User: What surface does this 75-residue minibinder cover on its target, an AcrR family DNA-binding transcriptional regulator from Actinomycetes?

Target sequence: MIGATDDAGDGSAAVPRTSGDTRAEIQEAALDLFGRQGYEKTSLREIAERLDITKAALYYHFRSKEDLLRALAEPLRRDMEEFLAGLDASARNAPDEVLGSYFDICVRHAALLLALLRDLSSLTRVGLVEDVMGWRRRLDAVLVGEDADMPARMGAIIALGGLQDLAVFLAPEQARAHRGRAVAVALAALLEGAGPRTPGMD

Starting binder: PSADEERRLAALRRAQEREPERVARLARKFGVPDDDGVDLLLGAVMRDPSLEPTVYAFVAGDPDAEAELERVIGQ

The predicted pose of the binder on its target:
Amino acid sequence: MIGATDDAGDGSAAVPRTSGDTRAEIQEAALDLFGRQGYEKTSLREIAERLDITKAALYYHFRSKEDLLRALAEPLRRDMEEFLAGLDASARNAPDEVLGSYFDICVRHAALLLALLRDLSSLTRVGLVEDVMGWRRRLDAVLVGEDADMPARMGAIIALGGLQDLAVFLAPEQARAHRGRAVAVALAALLEGAGPRTPGMD
Amino acid sequence: PSADEERRLAALRRAQEREPERVARLARKFGVPDDDGVDLLLGAVMRDPSLEPTVYAFVAGDPDAEAELERVIGQ
Repeated sequence: MIGATDDAGDGSAAVPRTSGDTRAEIQEAALDLFGRQGYEKTSLREIAERLDITKAALYYHFRSKEDLLRALAEPLRRDMEEFLAGLDASARNAPDEVLGSYFDICVRHAALLLALLRDLSSLTRVGLVEDVMGWRRRLDAVLVGEDADMPARMGAIIALGGLQDLAVFLAPEQARAHRGRAVAVALAALLEGAGPRTPGMD
Repeated sequence: PSADEERRLAALRRAQEREPERVARLARKFGVPDDDGVDLLLGAVMRDPSLEPTVYAFVAGDPDAEAELERVIGQ
């Protein structure tokens, strides 16, 4: 018998794809389609056709398109919560390091962020609106304090928003290649908002 | 797609044609398109093959089978 030692665990040529491999392929195809045409305009049939699998195989892994979107959002949710927990535990948080780490997370999840940008109603379907608003408020507070004046608040909003937009609009390779410049530009916006209003800060 | 999967789907589609609103109502309960009801049911059978008799009983109008499918798919 060929492959007597290759029974159930034999090479991919003789057996169907594993459940984990198919699930990941569905998620990748979904992110690509959601980013190109939006969540509402993408059907599970299109995703199944793209992968040459049946809709039943898709429903084996995800109960609905919303269930699939929720699964896609979980890695971003996890990365942000770990990042913020680390900031809470740290004795100091250098602004350029905070901005850099935030940029890295945005780049890692750029495909999801683009998909959500193309269909903003998707944020409410998976509960991301409250999460995103909470994450940004906590980052603002880390960067400029809870009671920052308006110019300081503008600097933090522009710095964080600009980094998120760069991650979405640049190819991942470009975003990584320009990380240092992106962080420097964001930091400049943050510092301009703070300004020389306190004696000796210049 | 497997030949067995295609045969099961065809059988479920024929059964759906006898009770189209019942399958569509189940699909809507889980937020899926009406036309995906048989695919949702086949996906459930793929996860748990022991559900296959329950799916056919549901299509035949058995309210106990309907309740069981709603519970299992909703988990």

Model: It covers the target's largely helical stretch from Thr54 to Tyr60, including Lys55, Ala56 and Tyr59, and the following loop at Arg63 and Ser64. Most binder contacts come from helix 3. All structures and binding outcomes here are computed, not measured.

User: Is predicted binding diminished with leucine in place of the binder's Pro1 and lysine in place of Asp39?

Model: Yes, greatly, and no reliable complex emerges. Pro1 originally touches the target's Thr54, while Asp39, in helix 3, meets Tyr59 and forms a salt bridge with Lys55. Lysine there could turn attraction into repulsion, though the substitutions' effects cannot be separated. The starting design remains the baseline.

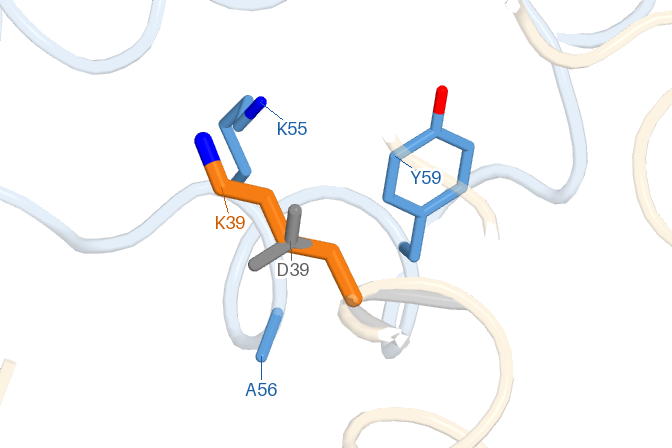
Lysine in place of Asp39, overlaid on the earlier pose near Lys55, Ala56 and Tyr59, with the old side chain gray, the new one orange and target residues blue. Throughout, dashed lines are the polar contacts of just the one model drawn; the text follows the consensus of the predictions, so the two can differ.

User: True or false: methionine in place of Glu5, with leucine in place of Asp36, strengthens binding.

Model: False; predicted binding gets much weaker, with no dependable pose. Glu5 in helix 1 hydrogen-bonds to the target's Thr54. Asp36 in helix 3 forms a salt bridge with Lys55 and a hydrogen bond with Tyr59. Neither nonpolar replacement can reproduce those bonds, a plausible reason the pair fails. Neither is kept.

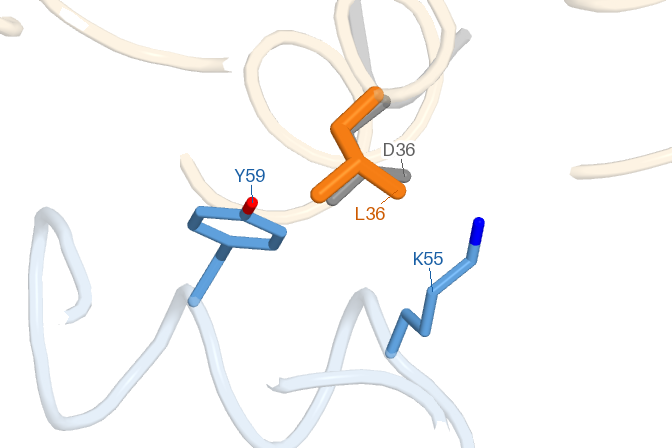
Leucine in place of Asp36, overlaid on the earlier pose beside the target's Lys55 and Tyr59.

User: Is glutamine in place of Met46 predicted to strengthen or weaken binding?

Model: Predicted to weaken it. From helix 3, Met46 lies against the target's Ala56, Ala57 and Tyr60, but glutamine retains only Tyr60. Its polar amide probably suits the alanine methyl groups less well than methionine's flexible, nonpolar tip. Met46 stays.

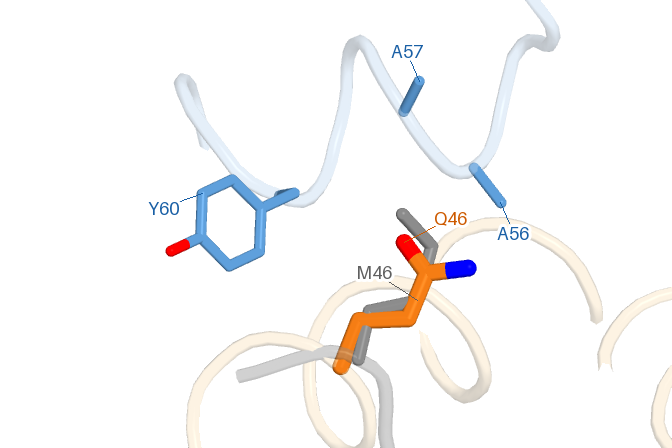
Glutamine in place of Met46, with the target's Ala56, Ala57 and Tyr60.

User: What does histidine in place of Val32 do to binding?

Model: It sharply weakens predicted binding and leaves the pose uncertain. Val32 sits in a binder loop, touching the target's Tyr59 and Ser64. A flat, polar ring may fit poorly where a branched hydrocarbon rests. The baseline stands.

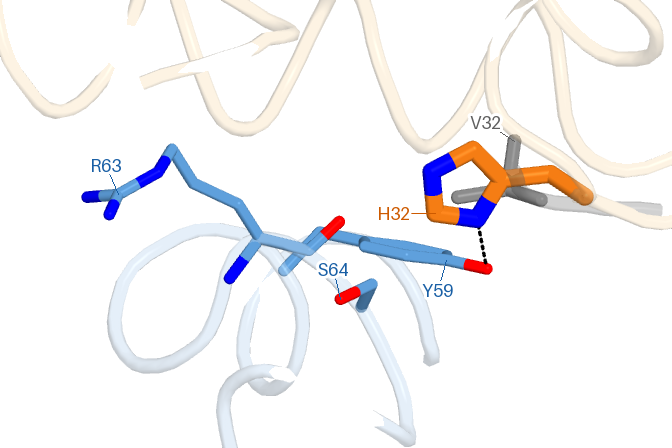
Histidine in place of Val32, near the target's Tyr59, Arg63 and Ser64.

User: Up, down, or flat: binding with arginine in place of Leu40?

Model: Far down in the prediction, without a credible complex. Leu40 in helix 3 leans on the target's Tyr59. Arginine would bring positive charge to this nonpolar contact, near the target's Arg63 and Lys65, which may explain the loss. It is dropped.

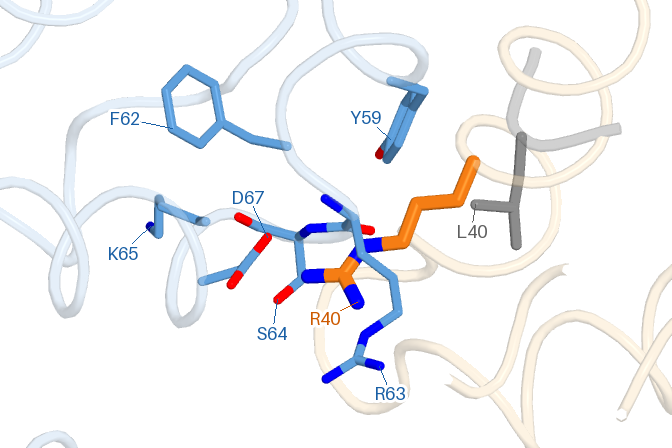
Arginine in place of Leu40, overlaid on the earlier pose among target residues including Tyr59, Arg63 and Lys65.

User: Is binding diminished with tryptophan in place of Asp39?

Model: Yes, it is predicted to fall steeply, and the binder finds no convincing position. This substitution stands alone, so it shows that position 39 matters. Tryptophan cannot form aspartate's salt bridge to the target's Lys55, and its bulk may also crowd Tyr59. Asp39 stays.

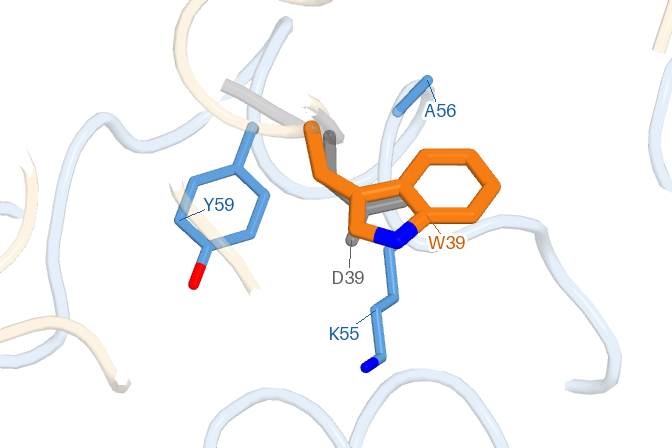
Tryptophan in place of Asp39, beside the target's Lys55, Ala56 and Tyr59.

User: True or false: isoleucine in place of Val32 strengthens binding.

Model: True, predicted binding improves. Isoleucine touches the same target residues as valine, Tyr59 and Ser64. Unlike histidine, it preserves the branched, nonpolar character, and its extra carbon may fill the space better. This mutant becomes the baseline.

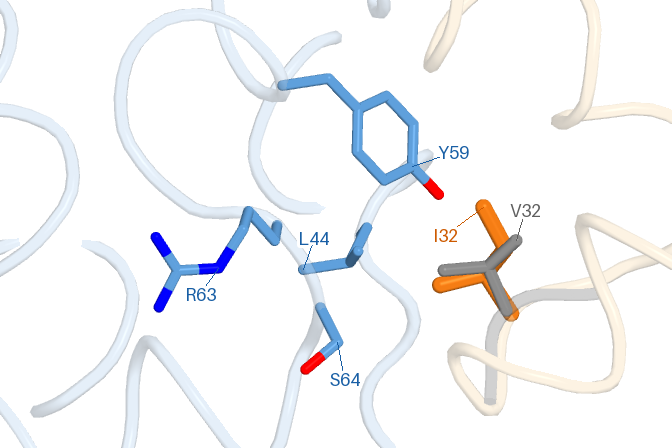
Isoleucine in place of Val32, with the target's Leu44, Tyr59, Arg63 and Ser64.

User: Is tryptophan in place of Arg47 predicted to strengthen or weaken binding?

Model: Neither; predicted binding stays about the same, but the binder docks differently. Arg47, in helix 3, rests on the target's Tyr60 and hydrogen-bonds to the backbone of Tyr59 and Tyr60. Tryptophan instead meets Leu44, Tyr59, Ser64, Lys65 and Leu68, and bonds to the backbone of Phe62. These contacts may offset the lost ones, but say little about fit in the original pose. Arg47 is retained.

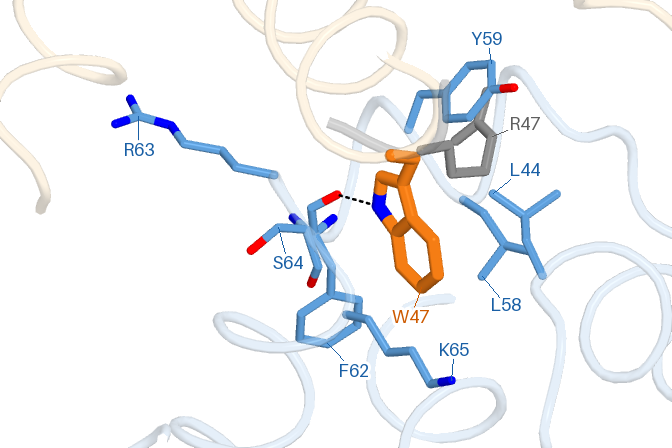
Tryptophan in place of Arg47, with the old binder overlaid on the new pose, near target residues including Leu44, Tyr59, Phe62 and Lys65.

User: What does glutamate in place of both Asp39 and Met46 do to binding?

Model: It weakens binding in the model. Glu39 touches the target's Lys55, Ala56 and Tyr59, but loses the salt bridge despite keeping the charge, perhaps because it is longer. Glu46 keeps Tyr60 and loses Ala56, much as glutamine does. Either substitution could be responsible, and neither is kept.

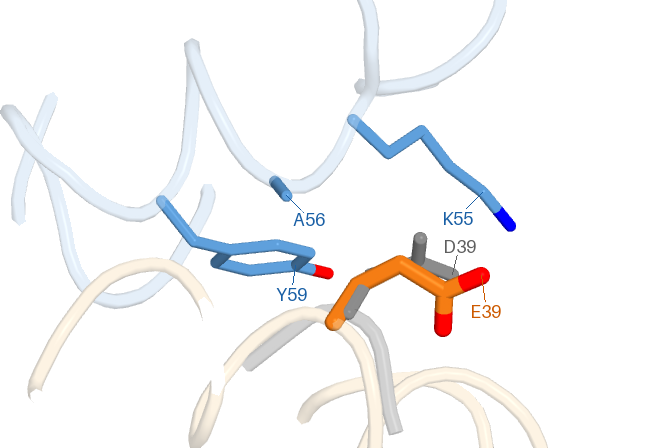
Glutamate in place of Asp39, with the target's Lys55, Ala56 and Tyr59.

User: Up, down, or flat: binding with asparagine in place of Asp35 and isoleucine in place of Leu40?

Model: Down, as predicted for the pair. Asp35 in helix 3 only grazes the target's Lys55, and asparagine makes no lasting contact. Leu40 reaches Tyr59 and Arg63 in this baseline, whereas isoleucine reaches only Tyr59. The lost negative charge or the altered branching could be the cause. The baseline is unchanged.

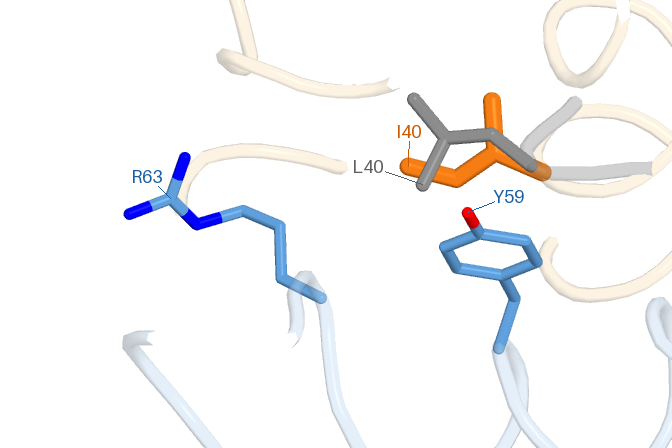
Isoleucine in place of Leu40, beside the target's Tyr59 and Arg63.

User: Is binding diminished with lysine in place of both Leu42 and Arg47?

Model: Yes, predicted binding is diminished. Lys42 in helix 3 still touches the target's Ala56, but puts a charge beside that nonpolar residue. Lys47 still touches Tyr60, yet lacks arginine's hydrogen bonds to the target backbone, plausibly because an amine cannot span the same positions as a guanidinium group. The blame cannot be divided, and both are dropped.

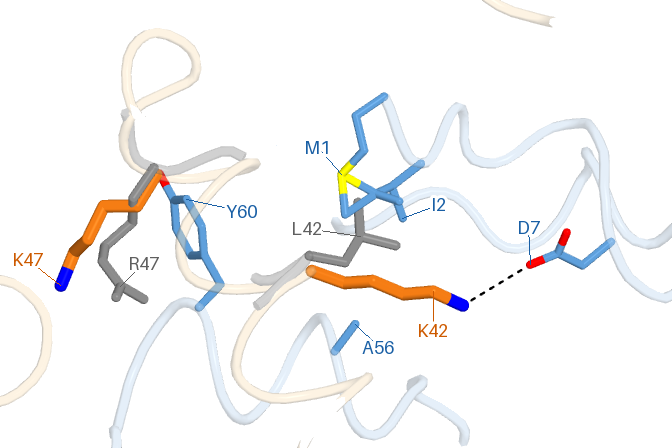
Lysines in place of Leu42 and Arg47, with the old binder overlaid on the new pose, near the target's Met1, Ile2, Asp7, Ala56 and Tyr60.

User: True or false: methionine in place of both Pro1 and Gln16 strengthens binding.

Model: True, modelled binding improves, and the pose shifts. The binder's first residue trades the target's Thr54 for Pro16, a loop residue whose ring could suit a flexible, nonpolar partner. Binder position 16, in helix 1, makes no consistent target contact before or after. Neither substitution can be credited alone, and both join the baseline.

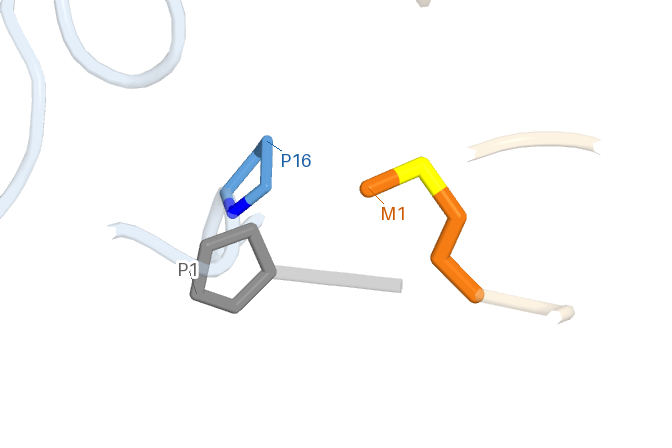
Methionine in place of Pro1, with the old binder overlaid on the new pose, beside the target's Pro16.

User: Is alanine in place of Gly43 predicted to strengthen or weaken binding?

Model: Predicted to weaken it. Gly43 in helix 3 just brushes the target's Ala56, Tyr59 and Tyr60. Alanine presses against the tyrosines, and the pose moves. Although alanine generally favors helices, even a methyl group may prevent a close approach here. Glycine stays.

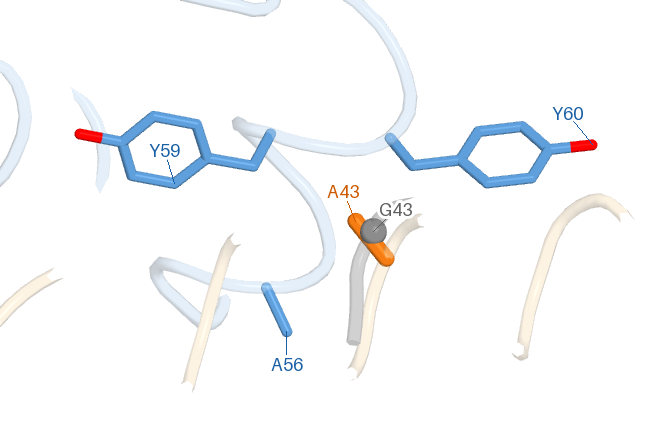
Alanine in place of Gly43, facing the target's Ala56, Tyr59 and Tyr60.

User: What does glutamine in place of Glu6, with valine in place of Ile32, do to binding?

Model: Nothing notable; predicted binding holds steady. Position 6 in helix 1 has no persistent target contact with either side chain. Val32 keeps the target's Tyr59 but loses Ser64. Isoleucine's earlier advantage may depend on context, or Gln6 may compensate; the contacts do not settle it. The baseline keeps Glu6 and Ile32.

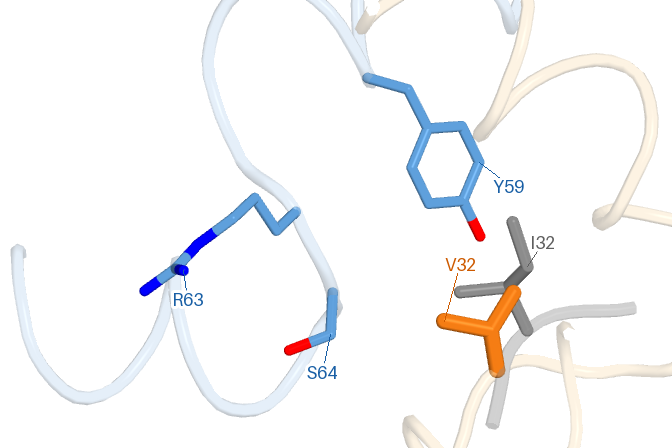
Valine in place of Ile32, near the target's Tyr59, Arg63 and Ser64.

User: Up, down, or flat: binding with tryptophan in place of Arg47, now on the baseline carrying both new methionines?

Model: Far down in the prediction, with no trustworthy pose. Tryptophan again removes the arginine that bonds to the backbone of the target's Tyr59 and Tyr60. On the earlier baseline another docking arrangement appears to compensate, and the contacts do not reveal why none does here. Arg47 stays.

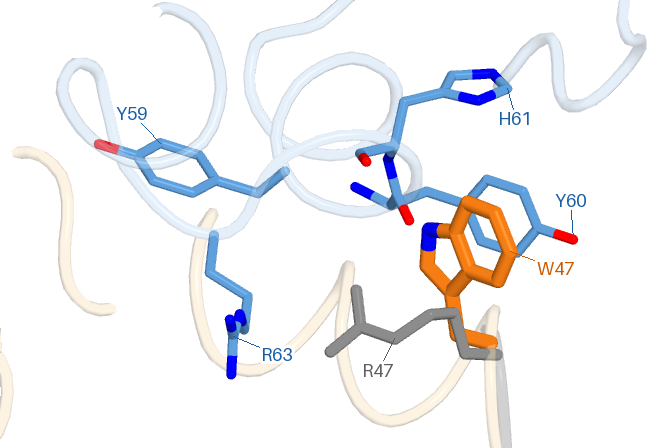
Tryptophan in place of Arg47, overlaid on the earlier pose near the target's Tyr59, Tyr60, His61 and Arg63.

User: Is binding diminished with tryptophan in place of Leu40?

Model: No; it is predicted to be enhanced. Trp40 keeps leucine's contact with the target's Tyr59 and gives up Arg63, while the binder's Asp35 gains a backbone hydrogen bond to Lys55. There are costs: Asp39 leaves Tyr59, Arg47 loses its bond to the Tyr60 backbone and nears the like-charged Arg63, and the binder's Ile73 loses a backbone bond to Arg63. A broad, uncharged ring against Tyr59 may outweigh these, though the contacts alone do not establish that. Trp40 is carried forward.

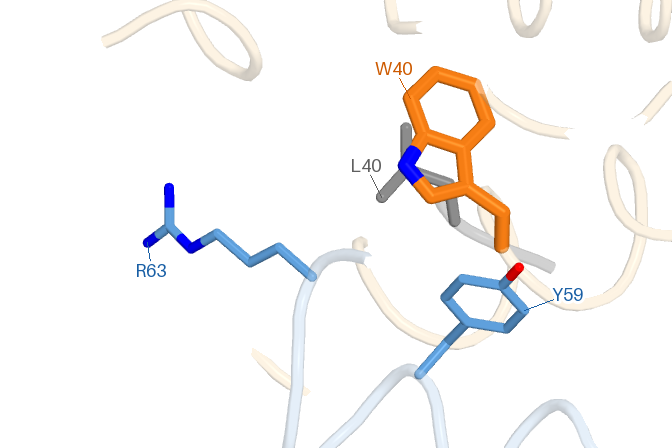
Tryptophan in place of Leu40, with the target's Tyr59 and Arg63.

User: Which design is best overall?

Model: The one carrying Met1, Met16, Ile32 and Trp40. It has a confidently modelled interface and far better predicted binding than the start.

Its sequence: MSADEERRLAALRRAMEREPERVARLARKFGIPDDDGVDWLLGAVMRDPSLEPTVYAFVAGDPDAEAELERVIGQ

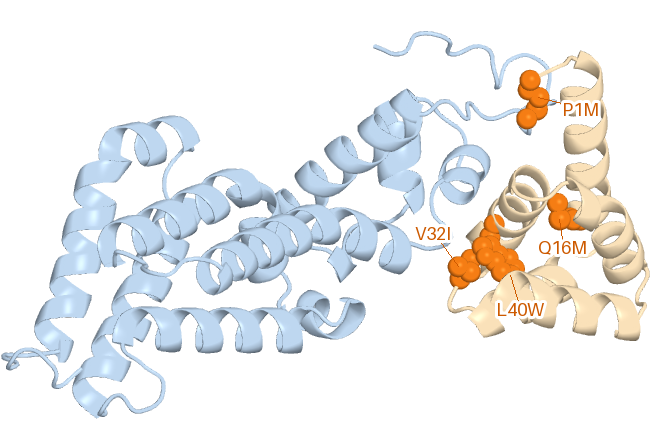
The whole final complex, with the target pale blue, the binder pale orange and side chains that differ from the start as orange spheres.

User: What does this target want from a binder?

Model: The predictions favor an interface built on binder helix 3, with aspartates at 36 and 39 paired with the target's Lys55. Around the target's Tyr59, they favor a branched hydrocarbon at binder position 32 and tryptophan at 40, with glycine at 43 leaving room for the tyrosines. Leu42 and Met46 supply nonpolar cover for the target's Ala56, and Arg47 bonds to the Tyr59 backbone while resting on Tyr60. At the edge, the binder's Met1, Glu6 and Ala10 meet the target loop around Ser12 and Val15, though their individual worth is unknown.

The predictions argue against histidine at 32, tryptophan at 39, arginine at 40, even alanine at 43, and polar replacements at 46. Tryptophan at 47 is at best neutral. Losing Asp36 or Leu42, or putting lysine or glutamate at 39, also looks unfavorable, though that evidence comes only from paired substitutions.